Editing a nanobody against a DjlA N-terminal domain-containing protein

The binder covers a mostly helical surface of the target, where a leucine and a tyrosine lie among polar and charged side chains. The target is the co-chaperone DjlA N-terminal domain-containing protein of a Rhodospirillaceae bacterium, possibly just one domain of it. Nothing here is measured: all structures and outcomes are predicted.

Target sequence: MRQELQELKVEIYQDGSVDADEVKTLRTVLRLYGLGEQEARLLLDINNVLSRHDRHTDFDALLVESITDYVLDDDKVLSQDKLNWLKENVFKDDRIDQNEKNIIAQIDKTAKTMPPGFGDLLRA

Starting nanobody: QVQLQESGGGLVQAGGSLRLSCAASGRDLSDFVIGWFRQAPGTEREFVAAIEWSDERKYYADSVKGRFTISIDKAKNTVYLQMNSLKPEDTAVYYCAAIPIGPPRRGEGYWGQGTQVTVSS

In silico complex, binder last:
Amino acid sequence: MRQELQELKVEIYQDGSVDADEVKTLRTVLRLYGLGEQEARLLLDINNVLSRHDRHTDFDALLVESITDYVLDDDKVLSQDKLNWLKENVFKDDRIDQNEKNIIAQIDKTAKTMPPGFGDLLRA
Amino acid sequence: QVQLQESGGGLVQAGGSLRLSCAASGRDLSDFVIGWFRQAPGTEREFVAAIEWSDERKYYADSVKGRFTISIDKAKNTVYLQMNSLKPEDTAVYYCAAIPIGPPRRGEGYWGQGTQVTVSS
């Protein structure tokens, strides 16, 4: 994982917040170096640290866009492997925050093809 | 909407230097990062260096840190890549790219046609 992302992670974890400049830096690094599984997990981990009390609207948008882009291929297909990944990483516990709900809704809106079982995430 | 024109590629001996230029035109670039990617035959395109238009914050791939320097001349709408201590493994087609980093935008960005850099051993 990129040094710039690790430095941002440390800063965000120290105060439980993220500002617009940090979101811009996150977006820039992800677009220059690419968005893989490690980067997607990082964004979900940041979301968990921020909680509902200290989140920034720009981060919420980045998270939803980035996870949607990670799990859909170029043809907007959600594979079974990526559905399993969503279940393991977005629905880790019994409580699903609004950002995680928005991720599932955005995938539903954007995907052209989804595997069986995706509907279970919409009801959660 | 954004047009990018690269120049400055060529043939150079190992240890030598080249300066690439990327002239941009077409629209306000304030929410963009402008930079360079490269692709050698049989490989995927890889990030080299980039600079944020507004804040001039610079980004470098680990393989080029200390050897390459990116800079910007906003009056000329031009981004420069100074490549020093060139190695044969730097041989590639170098593409300029303008990639949006502001509010949600369409597409992955704008790309030039590329300029060949060849470093002889």
């Amino acid at each position: 994982m990129r040094q710039e992302l690790q430095e941002l992670k440390v800063e965000i974890y120290q105060d439980g917040s993220v500002d617009a400049d940090e979101v811009k830096t996150l977006r820039t690094v992800l677009r220059l170096y690419g968005l893989g599984e490690q980067e997607a997990r990082l964004l979900l981990d940041i979301n968990n640290v921020l909680s509902r009390h200290d989140r920034h609207t720009d981060f919420d948008a980045l998270l939803v866009e980035s996870i949607t882009d990670y799990v859909l291929d170029d043809d907007k297909v959600l594979s079974q492997d990526k559905l399993n990944w969503l279940k393991e990483n977005v629905f880790k516990d019994d409580r699903i925050d609004q950002n995680e709900k928005n991720i599932i809704a955005q995938i539903d809106k954007t995907a052209k093809t989804m595997p069986p079982g995706f509907g279970d995430l919409l009801r959660a | 909407q954004v047009q990018l024109q690269e120049s400055g590629g060529g043939l150079v001996q190992a240890g030598g230097s080249l300066r690439l230029s990327c002239a941009a035109s077409g629209r306000d670039l304030s929410d963009f990062v402008i930079g360079w990617f490269r692709q050698a035959p049989g490989t995927e395109r890889e990030f080299v260096a980039a600079i944020e238009w507004s804040d001039e914050r610079k980004y470098y791939a680990d393989s080029v840190k200390g050897r390459f320097t990116i800079s910007i001349d906003k009056a000329k709408n031009t981004v420069y890549l100074q490549m020093n201590s060139l190695k044969p493994e730097d041989t590639a087609v170098y593409y300029c790219a303008a990639i949006p980093i502001g509010p949600p935008r369409r597409g992955e960005g704008y790309w030039g046609q590329g300029t060949q850099v060849t470093v002889s051993s």

Numbering is sequential along each chain, with no antibody scheme applied. Each variant is compared with its parent, the best design so far.

At the start, binder V33, F37, F47, A50 and Y59 surround target L32. In CDR2, E52 and D55 form salt bridges with target K24, while CDR3 residues I99 to I101 meet target K24, T28 and R31.

If Y59F/I101W is engineered into this binder, the target is predicted to find it a much looser partner. In CDR2, F59 stays on target T28 and L32 but trades V29 for Y33. In CDR3, W101 keeps target K24 and leaves T28 for V23 and R27. New hydrogen bonds to target K24 and R31 do not compensate. The missing hydroxyl or the bulky indole could be responsible.

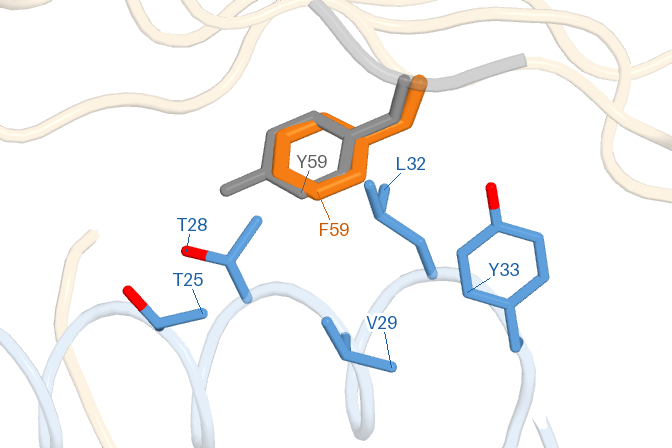
Y59F beside target T28, V29, L32 and Y33, with the old side chain gray, the new one orange and target residues blue. Only one of the repeated predictions is pictured each time, with dashes for its possible hydrogen bonds; the discussion ignores those that don't recur across predictions.

In the R106H variant, predicted recognition of the target is improved over the parent. Neither side chain holds a steady target contact from this CDR3 position. Binder Y59 gains packing on target Y33, but the contacts do not explain how the edit helps. R106H is carried forward.

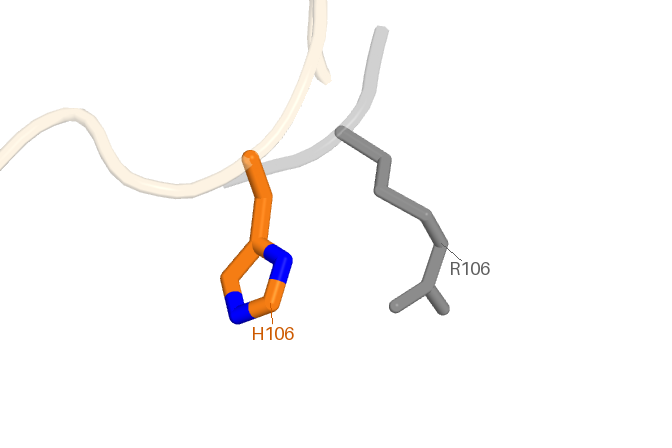
R106H, with no target residue near enough to be drawn.

R57Y makes predicted binding much weaker. The CDR2 arginine donates a hydrogen bond to target T25, whereas the tyrosine finds no lasting partner. A long, flexible donor probably suits this polar spot better than a rigid ring.

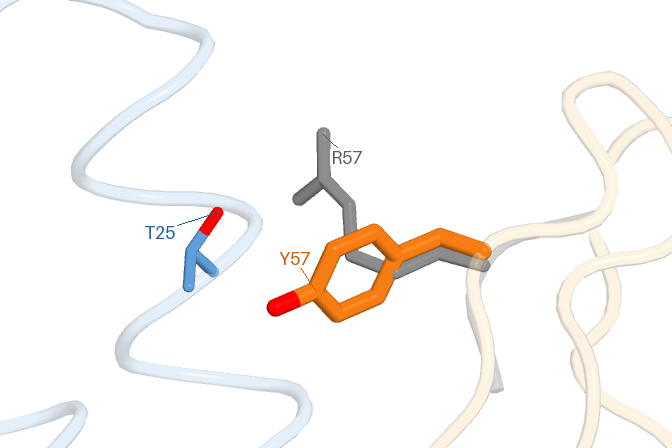
R57Y beside target T25.

Bottom line on K58T/P103T/P104S: predicted binding is essentially unaffected. Binder positions 58, in CDR2, and 104, in CDR3, make no steady contact before or after. T103 rests against target D58, which the proline only grazes. These positions seem tolerant in this pose, and the parent stays.

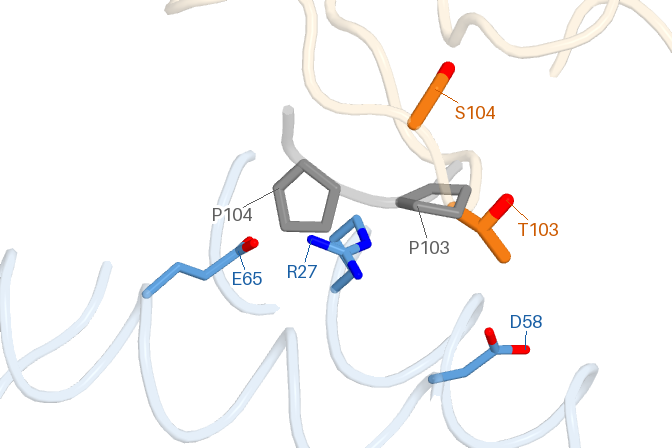
P103T and P104S near target R27, D58 and E65.

Introduced into the binder, I101L/P103F gives a predicted affinity that is compromised. L101 keeps target T28 and the backbone hydrogen bond to R27 but loses K24. F103 reaches target A61 and E65, and the binder's G102 backbone bonds to R31. Isoleucine's branching may fit better, or the aromatic ring may be a poor match for an acidic patch.

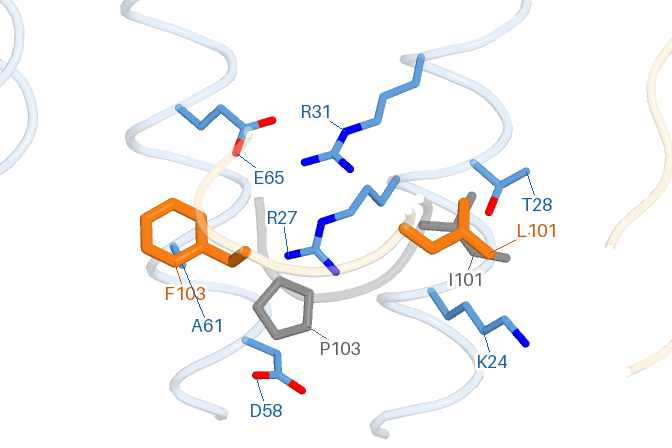
I101L and P103F with target K24, R27, T28, A61 and E65.

Annotation for V33Q/I99F/G102Y: strongly affinity-reducing in the model. The variant has no reliable pose, so its contacts cannot be read. In the parent, V33 in CDR1 sits on target L32, I99 lies against R31, and G102 skims R27. Enlarging all three may crowd the helix, and glutamine brings a polar group to a hydrophobic contact.

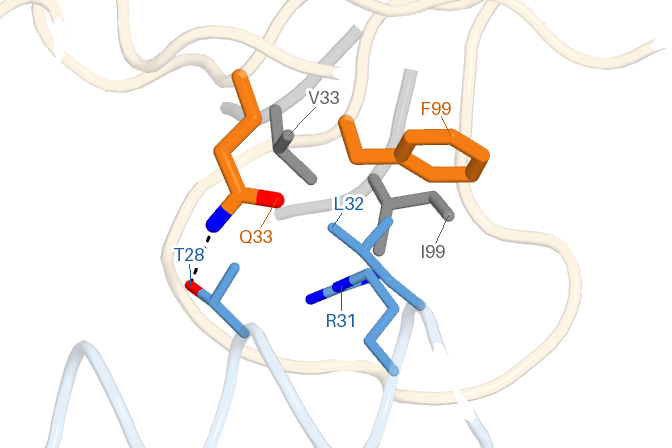
V33Q and I99F near target T28, R31 and L32.

If V33I/Y59W/G102R is built into the binder, the target is expected to find it a far looser partner. Again the complex cannot be placed with confidence. Parent V33 and Y59 both touch target L32, where extra bulk may not fit, and R102 could put a positive charge near target R27. No single edit can be blamed.

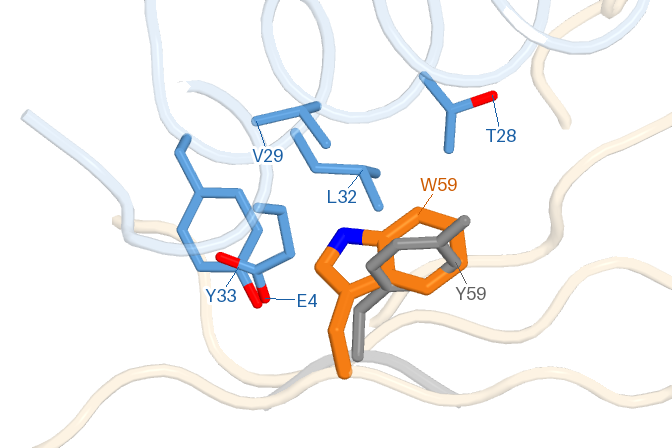
Y59W overlaid on the parent's pose, with target T28, V29, L32 and Y33.

In the P100D/P104S/R105L variant, modelled recognition is better than in the parent. R105 only brushes target E65, but L105 nestles among R27, L30, L62, E65 and S66, with backbone hydrogen bonds to R31 and E65. S104 now hydrogen-bonds to target E65, H106 bonds to D69, and I101 gains packing on R31.

There are costs. D100 gives up the proline's packing and backbone bond at target R31, and CDR2 loses its salt bridges to K24 and its hydrogen bond to T25. Burying a leucine against target L30 and L62 plausibly outweighs these exposed polar contacts, though its effect is not isolated. All three edits are carried forward.

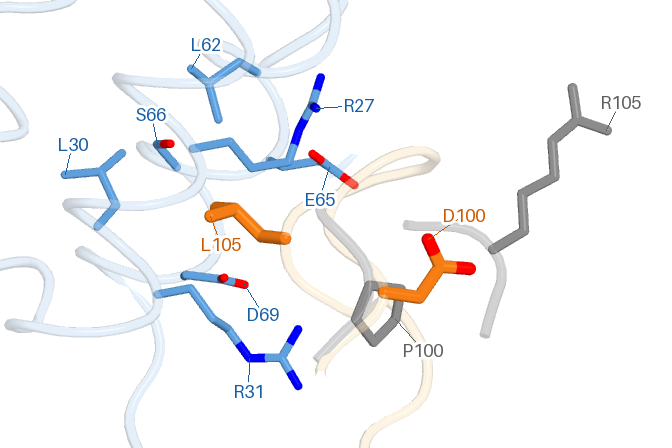
R105L and P100D, with the parent overlaid on the new pose, near target R27, L30, R31, L62 and E65.

R57S/I99W/I101H makes computed binding far weaker. S57 loses the arginine's faint touch on target T25, and W99 still lies on R31. H101 keeps only target K24, giving up R27, T28 and R31. Binder V33 also leaves target L32, and L105 leaves R27. Despite new backbone bonds from positions 103 and 104, the loss of aliphatic packing seems costly.

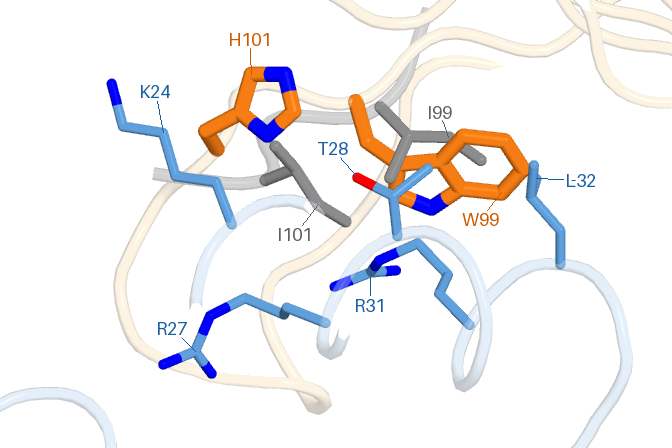
I101H and I99W with target K24, R27, T28, R31 and L32.

Bottom line on G107L: poorer predicted binding. The CDR3 glycine hydrogen-bonds to target R31 through its backbone, and leucine replaces that bond with packing on R31 and E65. L105 picks up target A61 but loses R27, I101 loses R31, and S104 loses its bond to E65. A side chain here apparently disturbs the surrounding loop.

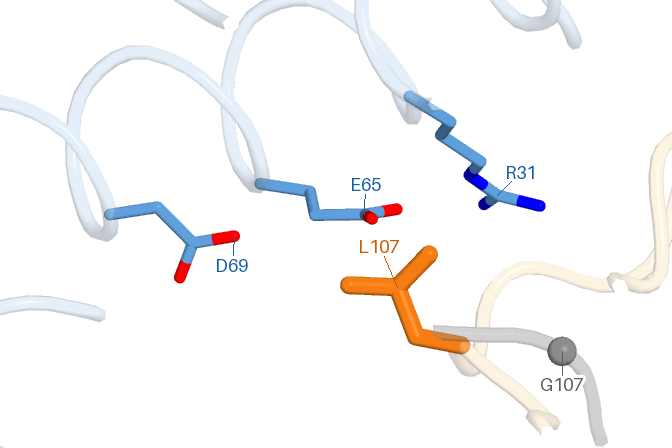
G107L near target R31, E65 and D69.

Introduced into the binder, R57N/Y59T/L105D gives a predicted affinity that is severely compromised. No dependable pose emerges. The edits shorten R57 near target T25, remove the ring that covers T28, L32 and Y33, and replace the leucine lying on L30 and L62. Aspartate would probably be unwelcome in that hydrophobic site, especially beside target E65.

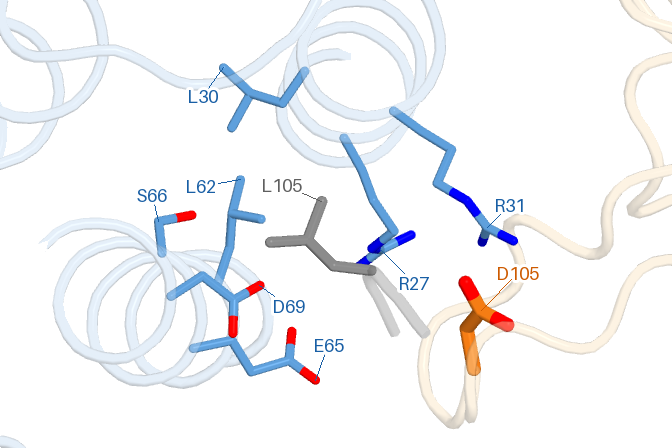
L105D overlaid on the parent's pose, with target L30, L62, E65 and S66.

Annotation for P103T/G109T: predicted to be affinity-enhancing. In CDR3, T109 hydrogen-bonds to target R31, which the glycine hardly reaches. T103 lightly touches R27, where the proline has no steady contact. Binder E52 gains a hydrogen bond to target T25 and R57 a salt bridge to E11, while V33 loses L32 and I101 loses T28 and R31. The new hydroxyl at 109 is a plausible contributor, but is never tested alone. Both edits are carried forward.

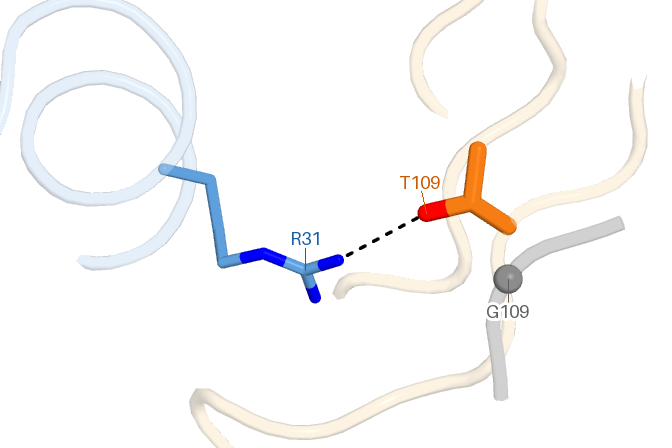
G109T beside target R31.

If V33L/I99V/G107A is engineered in, the target is predicted to find the binder a much looser partner. L33 adds target L32 to the valine's contact with T28, V99 stays on R31, and A107 keeps the backbone bond to R31. Elsewhere, binder A50 loses target L32, E52 loses its bond to T25, and R57 loses E11. Even these conservative changes may unseat CDR2.

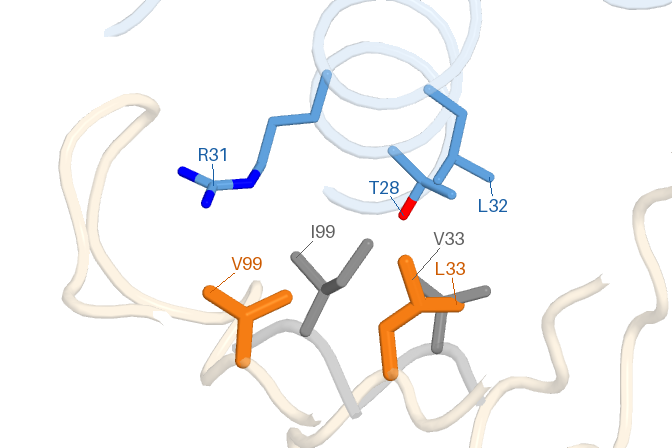
V33L and I99V with target T28, R31 and L32.

In the H106Y variant, predicted recognition is about equal to that of the parent. The histidine's hydrogen bond to target D69 gives way to packing on E65 and a bond to its backbone, while binder L105 loses target R27. The exchanges appear to cancel, and H106 stays.

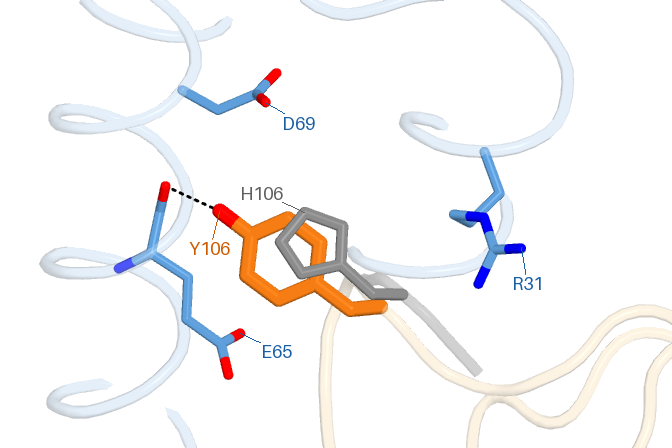
H106Y near target R31, E65 and D69.

Y59K/S104W makes expected binding much weaker. The model settles on no trustworthy pose. Lysine removes the aromatic cover over target T28, L32 and Y33, and tryptophan adds bulk where serine just skirts R27, R31 and E65. Either could disrupt the fit.

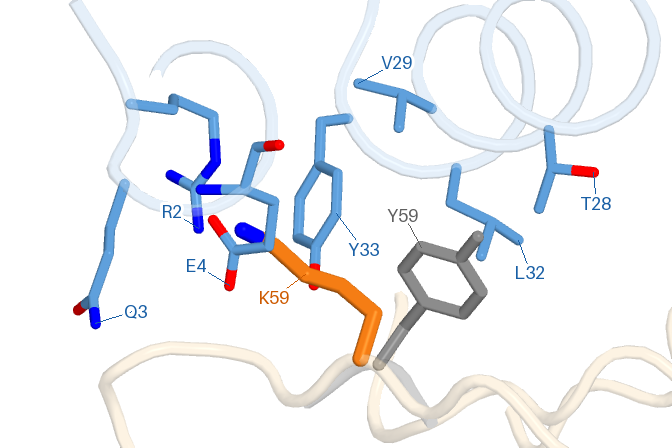
Y59K overlaid on the parent's pose, with target T28, V29, L32 and Y33.

The best design overall carries P100D/P103T/P104S/R105L/R106H/G109T, all in CDR3. Its predicted binding is far better than that of the start, and its interface is modelled with confidence.

Final nanobody: QVQLQESGGGLVQAGGSLRLSCAASGRDLSDFVIGWFRQAPGTEREFVAAIEWSDERKYYADSVKGRFTISIDKAKNTVYLQMNSLKPEDTAVYYCAAIDIGTSLHGETYWGQGTQVTVSS

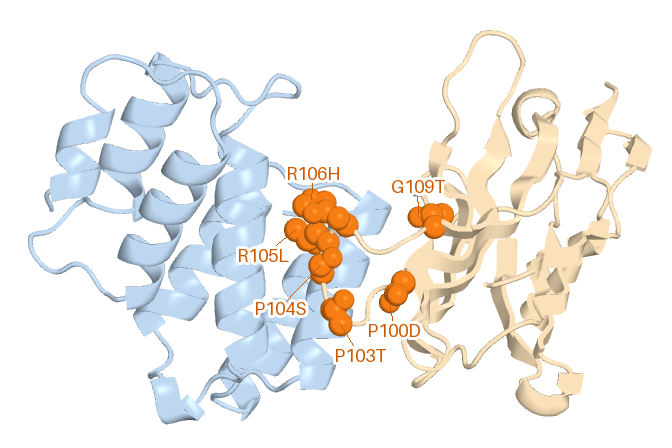
The final complex, with the target pale blue, the binder pale orange and side chains that differ from the start as orange spheres.

For this target, the predictions favor two hydrophobic anchors. Binder F47, A50 and Y59 cover target L32 and its neighbours, and L105 sits against target L30 and L62. Along the helix between them, they favor branched aliphatic side chains: V33 on target T28, I99 on R31, and I101 on K24 and R27. Every variant altering 33, 59, 99 or 101 fares worse, although always with several edits at once.

Around these anchors, the predictions favor polar partners: R57 for target E11, E52 for T25, and the G107 backbone and T109 for R31. Histidine and tyrosine serve about equally at binder position 106. They argue against tyrosine at 57 and leucine at 107 and, less directly, against bulk at 33, 99 and 102, an acid at 105, or replacing the tyrosine at 59.